# Recognition of an ATPase inhibitor subunit by a minibinder

The target is ATPase inhibitor subunit zeta from Skermanella. Its site is a largely helical surface where nonpolar side chains lie among arginines and acidic residues.

Target sequence: MYPSTERQNGIEAQFSLGQQLLFRAQVRRARRLAAWAAGKRRLTPSQASEYADVLVGLQMEPRGNRLIVDRVYLDLVRDGLDMPRALVEREAEHLLTLAEAEIGEAGAPAPRHALA

Starting 66-residue minibinder: MKYYILFLRVGGRFYPILVRATDEEVEEIKELFRKNGIKVTSRAFEEEVAELVLEELLRVKKVALQ

Predicted complex (target, then binder):
Amino acid sequence: MYPSTERQNGIEAQFSLGQQLLFRAQVRRARRLAAWAAGKRRLTPSQASEYADVLVGLQMEPRGNRLIVDRVYLDLVRDGLDMPRALVEREAEHLLTLAEAEIGEAGAPAPRHALA
Amino acid sequence: MKYYILFLRVGGRFYPILVRATDEEVEEIKELFRKNGIKVTSRAFEEEVAELVLEELLRVKKVALQ
Repeated sequence: MYPSTERQNGIEAQFSLGQQLLFRAQVRRARRLAAWAAGKRRLTPSQASEYADVLVGLQMEPRGNRLIVDRVYLDLVRDGLDMPRALVEREAEHLLTLAEAEIGEAGAPAPRHALA
Repeated sequence: MKYYILFLRVGGRFYPILVRATDEEVEEIKELFRKNGIKVTSRAFEEEVAELVLEELLRVKKVALQ
């Protein structure tokens, strides 16, 4: 008999290779959104690196996609930047689309990398 | 045997650890962390994907050819 604590820890990462690659893209997106926001916030390189780690950590949580957007929006507003939440959402979506194209099957599968 | 990434949460930060283990071994490892007050979750990955995901989580830089 195993403990019943799984309500706080989702176990969905084993469904498909496509979903595993999507997770990789979401991590990359989290880092890139942090860099975008760090630029607007004028963070030092050390601060920007720490900020990226915070957002990657949020990606591990349930509803991580929403948590990341909410955190970036709150941080920008707190720093006095007049930034609509919808703009942060659009940037997060844009960066995920780019990350998916770089990693997965979004455009054309590449059986091997001839450009290396 | 499967590839798992364990996500340890310590002081508001996470630490990913790649292990190759059976389901039973992973649950034993997770329980040991929990007994020491460390929150832990895990995800299973295909072999080809596991290292790529770990690299992304740790931001391991790839050699880029231009």

Structures and binding outcomes here are all predicted by computation, and none is an experimental observation.

The binder presents three strands and its second helix to the site. These cover target Phe23, Val27 and Met60, and reach target Arg24, Arg28 and Arg31 as well as target Asp53 and Glu61. Each mutant carries substitutions in the binder and is compared with its parent, the best design up to that point.

## 1. Arg13→Ala/Glu46→Arg/Glu56→Gln

Arg13→Ala/Glu46→Arg/Glu56→Gln is predicted to be very harmful. In the parent, binder Arg13 forms a salt bridge with target Asp53, binder Glu56 pairs with target Arg24 and Arg28, and binder Glu46 makes a backbone hydrogen bond to target Gln20. The mutant cannot be placed reliably on the target and is discarded. Lost charge pairing is a plausible cause, though no single substitution can be blamed.

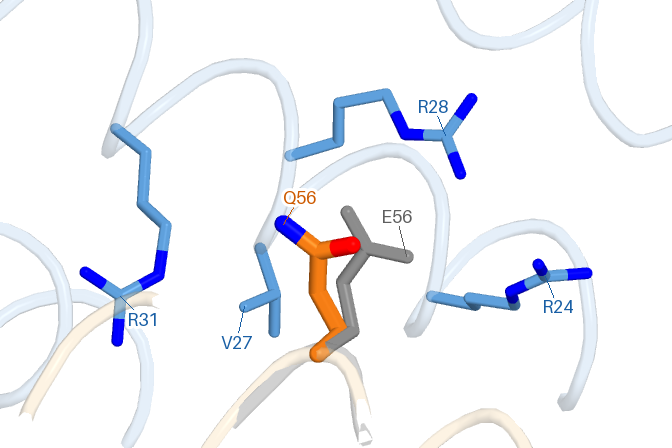
Glu56→Gln, overlaid on the parent's pose, with the old side chain gray, the new one orange, and target Arg24, Val27, Arg28 and Arg31 blue. Only one of the repeated predictions is pictured each time, with dashes for its possible hydrogen bonds; some don't hold up in repeat predictions, and the text doesn't count them.

## 2. Leu52→Gly/Glu56→Asp

Leu52→Gly/Glu56→Asp is expected to help. On the binder's second helix, Leu52 rests against target Arg24, whereas Gly52 makes a backbone hydrogen bond to it. Asp56 keeps the salt bridges to target Arg24 and Arg28 but no longer touches target Val27. Shorter side chains may let the helix fit the arginines better, although their separate effects are unknown. This mutant becomes the parent.

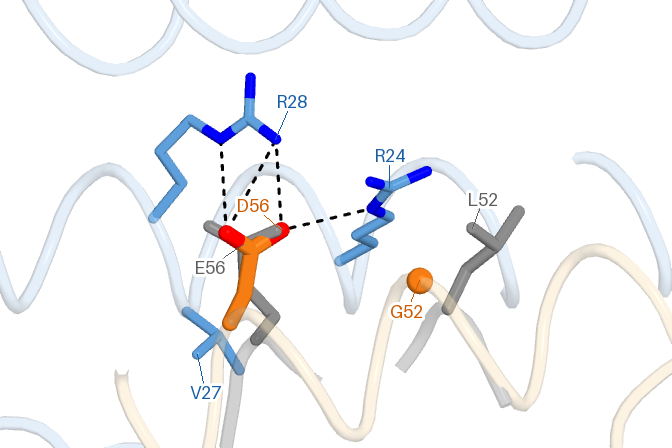
Leu52→Gly/Glu56→Asp beside target Arg24, Val27 and Arg28.

## 3. Val53→Gln/Leu57→Trp/Leu58→Trp

Val53→Gln/Leu57→Trp/Leu58→Trp is expected to hurt badly. Along the parent's helix, Val53 sits against target Phe23 and Arg24, Leu57 covers target Val27 and Met60, and Leu58 only grazes target Arg31. Adding a polar amide and bulky rings probably disrupts this close, largely nonpolar fit. No dependable complex emerges, and the parent stands.

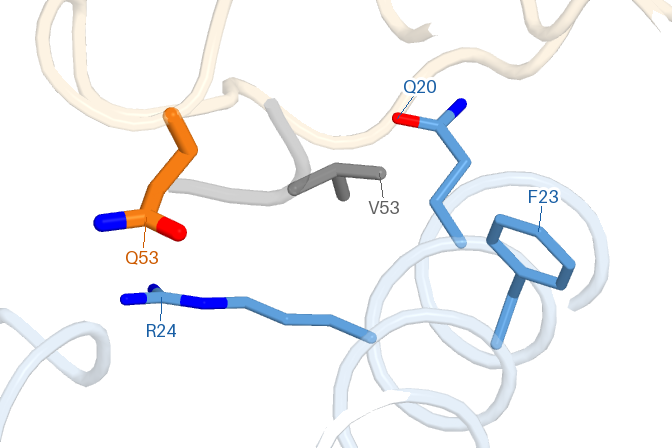
Val53→Gln, overlaid on the parent's pose, with target Gln20, Phe23 and Arg24.

## 4. Gly52→Trp

Gly52→Trp is predicted to be strongly harmful and is dropped. The parent's glycine lies near enough to target Arg24 for a backbone hydrogen bond, while the mutant has no well-defined position. The likely reason is that this part of the helix has too little room for an indole ring.

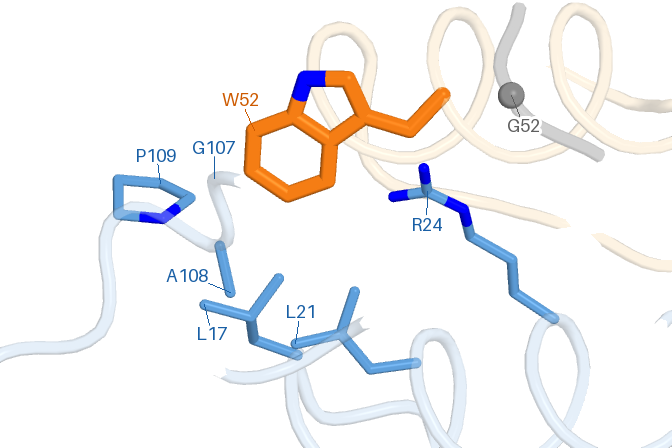
Gly52→Trp with target Leu17, Leu21, Arg24 and Gly107 to Pro109.

## 5. Val49→Tyr

Val49→Tyr is expected to hurt severely, so valine stays. This helical binder residue nestles against target Gln20 and Leu21. With tyrosine the docking becomes uncertain, suggesting that a long, hydroxyl-tipped ring cannot use the space that suits a compact aliphatic group.

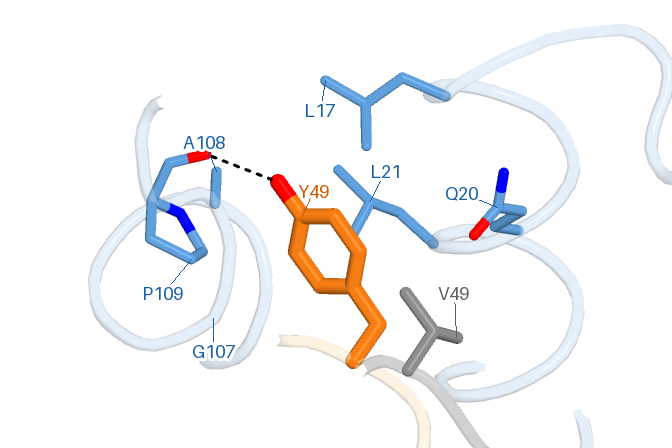
Val49→Tyr with target Leu17, Gln20, Leu21 and Gly107 to Pro109.

## 6. Phe7→Leu/Phe45→Gln

The pair Phe7→Leu/Phe45→Gln is predicted to be very harmful. From the binder's first and third strands, both rings meet target Phe23, with Phe7 also touching target Met60 and Phe45 target Gln20. Dismantling this aromatic cluster may be why the mutant lacks a credible binding mode. Neither substitution is kept.

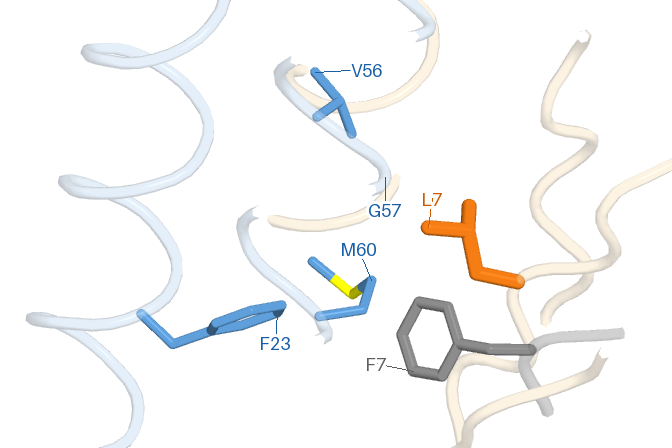
Phe7→Leu near target Phe23, Val56, Gly57 and Met60.

## 7. Asp56→Val

Asp56→Val is expected to hurt greatly. The binder's aspartate pairs with target Arg24 and Arg28, whose charges valine cannot balance. Valine is also a modest helix former, but the missing carboxylate seems the simplest explanation. The mutant's placement is unresolved, and aspartate remains.

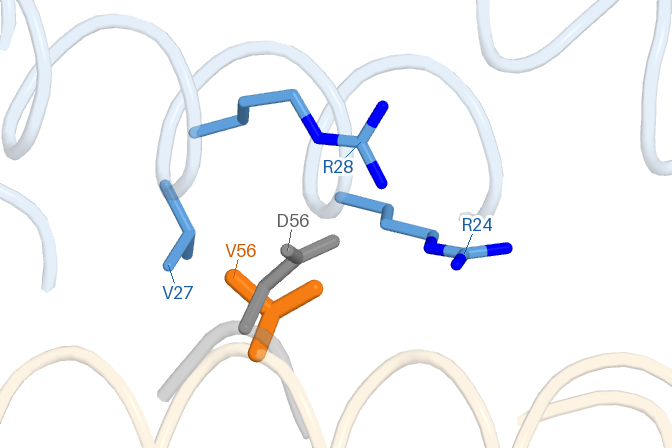
Asp56→Val, overlaid on the parent's pose, with target Arg24, Val27 and Arg28.

## 8. Arg13→Met/Phe45→Gln/Val53→Leu

The combination Arg13→Met/Phe45→Gln/Val53→Leu is predicted to be highly harmful and is set aside. In this parent, Arg13 pairs with target Glu50, while Phe45 and Val53 both lean on target Phe23. The mutant removes a charge and a ring and enlarges a packed side chain. Any of these could matter, and its new contacts cannot be assigned with confidence.

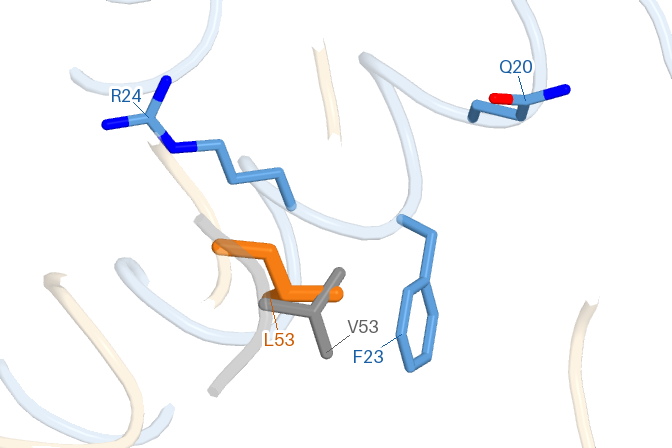
Val53→Leu beside target Gln20, Phe23 and Arg24.

## 9. Phe45→Tyr

Phe45→Tyr is expected to hurt. Tyrosine keeps the ring's contacts with target Gln20 and Phe23, but binder Arg43, on the same strand, loses its contact with target Phe23. The added hydroxyl may shift the local packing or be costly to shield from water. Phenylalanine is retained.

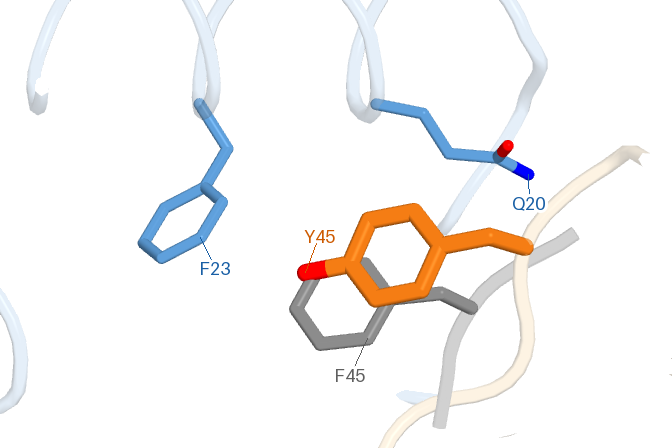
Phe45→Tyr with target Gln20 and Phe23.

## 10. Phe45→Leu

Phe45→Leu is predicted to be harmful, and the parent is unchanged. Where the phenyl ring lies against target Gln20 and Phe23, leucine gives no trustworthy arrangement. Taken with the tyrosine result, this suggests that the position favors a side chain that is both flat and wholly nonpolar.

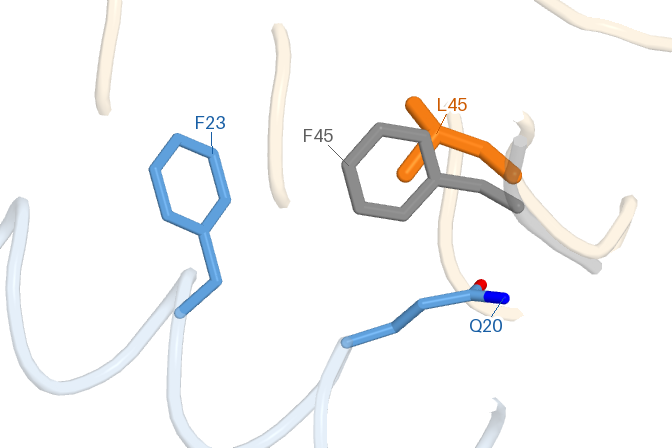
Phe45→Leu with target Gln20 and Phe23.

## 11. Asp56→Leu

Asp56→Leu is expected to hurt badly and is rejected. It removes the binder's charged partner for target Arg24 and Arg28 and leaves the complex ill defined. Leucine suits helices well, so its poor showing alongside valine points to lost charge more than to helix stability.

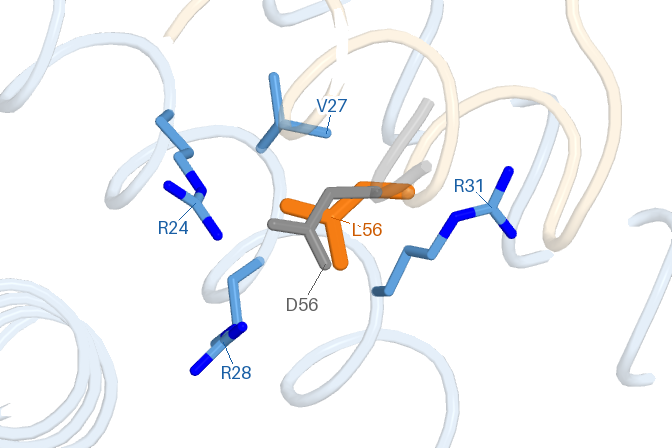
Asp56→Leu among target Arg24, Val27, Arg28 and Arg31.

## 12. Phe14→His/Asp56→Asn

Phe14→His/Asp56→Asn is predicted to be very harmful. Phe14, on the binder's second strand, lies over target Gly57 and Met60, a nonpolar patch that probably suits histidine less. Asparagine resembles aspartate in shape but cannot form salt bridges with the target's arginines. Either change could explain the uncertain docking, and neither is carried forward.

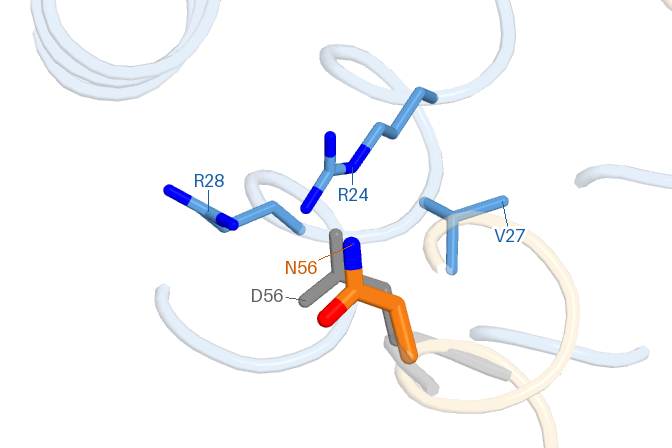
Asp56→Asn, overlaid on the parent's pose, with target Arg24, Val27 and Arg28.

## 13. Phe7→Leu

Phe7→Leu alone is expected to hurt. The binder's phenylalanine spans target Phe23 and Met60, whereas leucine reaches only the methionine. The lost ring-to-ring contact probably accounts for the cost, which is smaller than when Phe45→Gln accompanies it. The parent keeps Phe7.

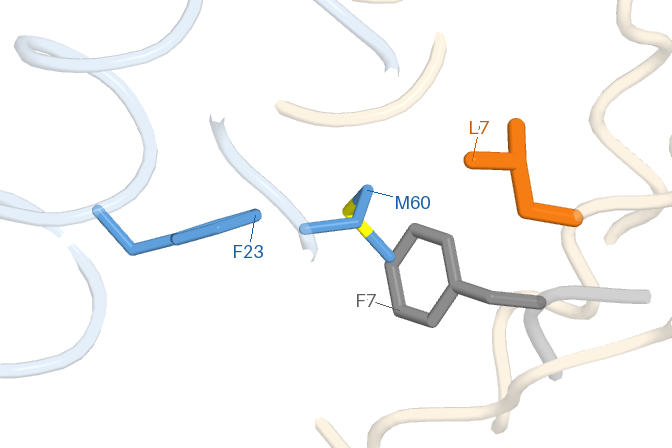
Phe7→Leu with target Phe23 and Met60.

## 14. Arg13→Lys/Phe14→Asn/Leu57→Phe

Arg13→Lys/Phe14→Asn/Leu57→Phe is predicted to be severely harmful and is abandoned. Lysine preserves the charge with which binder Arg13 meets target Glu50. Asparagine, however, removes the ring over target Gly57 and Met60, and phenylalanine adds bulk near target Val27 and Met60. Disturbed packing around the methionine is plausible, but there is no reliable mutant structure to support it.

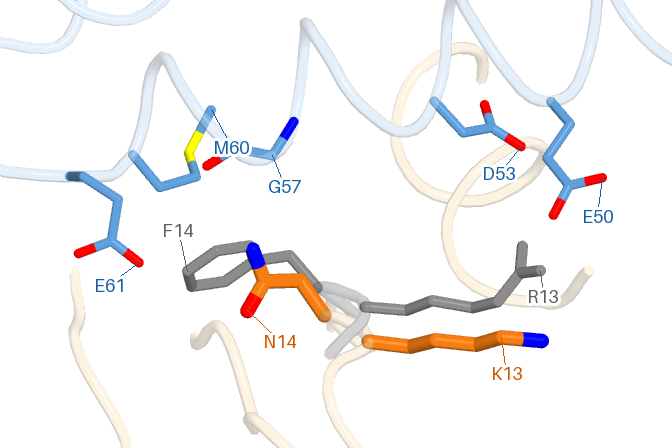
Arg13→Lys/Phe14→Asn, overlaid on the parent's pose, with target Glu50, Asp53, Gly57, Met60 and Glu61.

## 15. Arg59→Ala

Arg59→Ala is predicted to be helpful. Late in the binder's second helix, Arg59 donates a hydrogen bond to target Ser49 but also holds a positive charge close to target Arg31. Alanine gives up the hydrogen bond and still touches that arginine. Relief of repulsion apparently outweighs the loss, and this mutant becomes the parent.

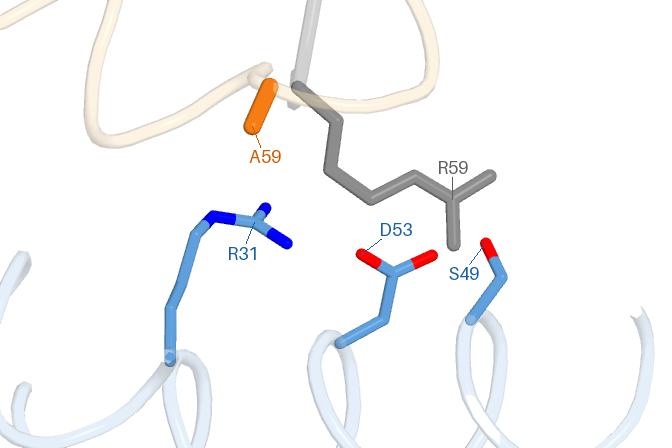
Arg59→Ala near target Arg31, Ser49 and Asp53.

## 16. Arg9→Tyr/Asp56→Tyr

Arg9→Tyr/Asp56→Tyr is expected to hurt greatly. Binder Arg9, on the first strand, pairs with target Glu61, and binder Asp56 with target Arg24 and Arg28. Tyrosines replace neither charge, and no convincing complex forms in the model. The other results at position 56 suggest that this loss alone could suffice, leaving the importance of Arg9 open. The parent stands.

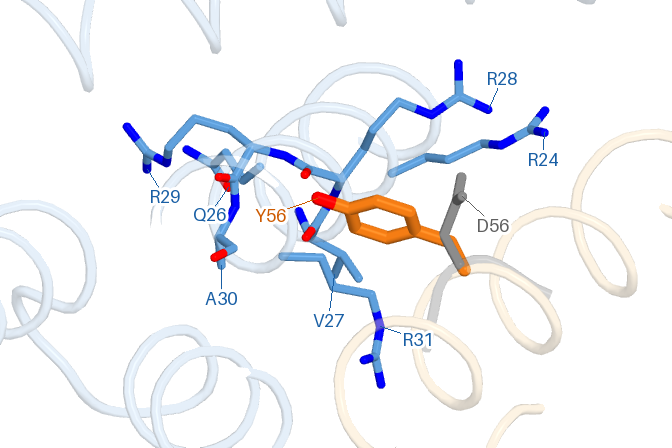
Asp56→Tyr, overlaid on the parent's pose, with target Arg24 and Gln26 to Arg31.

## 17. Glu25→Gln/Ala44→Val/Val60→Ala

Glu25→Gln/Ala44→Val/Val60→Ala is expected to help, and it is adopted. Before and after, binder position 25 in the first helix makes no lasting target contact, and position 44 in the third strand merely brushes target Gln20. Binder Val60 has no steady contact either, but Ala60 settles against target Arg31, Ala52 and Val56.

Elsewhere, binder Arg13 and Lys61 gain salt bridges to target Asp53. Target Arg31 trades its backbone hydrogen bonds with binder Asp56 and Leu57 for a salt bridge to that aspartate. The smaller residue at 60 may let the helix end approach more closely, but the three substitutions are not tested separately.

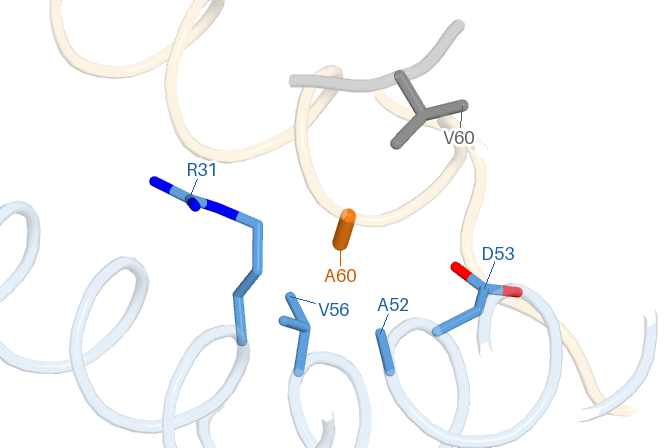
Val60→Ala, with the earlier binder overlaid on the mutant's pose, beside target Arg31, Ala52, Asp53 and Val56.

## The resulting design and what the target favors

Mutant 17 is the best design overall, with a confidently modelled interface and predicted binding far better than at the start. It carries Glu25→Gln/Ala44→Val/Leu52→Gly/Glu56→Asp/Arg59→Ala/Val60→Ala.

Final sequence: MKYYILFLRVGGRFYPILVRATDEQVEEIKELFRKNGIKVTSRVFEEEVAEGVLEDLLAAKKVALQ

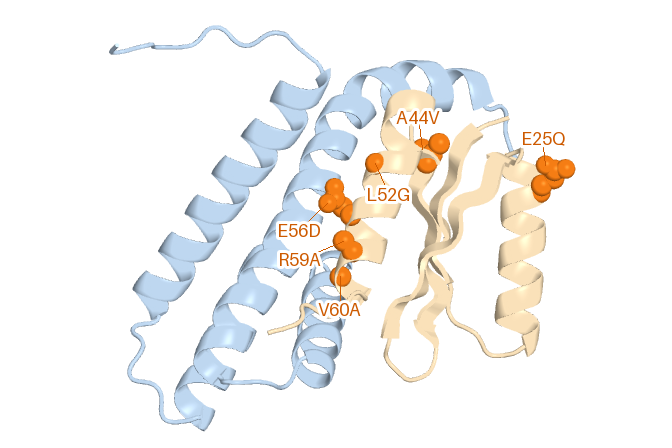
The whole final complex, with the target pale blue, the binder pale orange and side chains that differ from the start as orange spheres.

The predictions favor an acidic residue at binder position 56, facing target Arg24, Arg28 and Arg31, and phenylalanines at binder positions 7 and 45, around target Phe23. Every mutant with a neutral residue at 56 fares much worse, and even conservative replacements of those rings carry a cost.

Along the binder's second helix they favor compact residues: valine at 49, glycine at 52 and alanine at 59 and 60, although Gly52 and Ala60 arrive only alongside other changes. On evidence from combined substitutions alone, they also favor keeping the binder's nonpolar Phe14, Val53 and Leu57, and its Arg9 and Arg13 opposite the target's acidic residues. They disfavor large rings at binder positions 49 and 52, polar groups in the nonpolar center, and a positive charge beside target Arg31.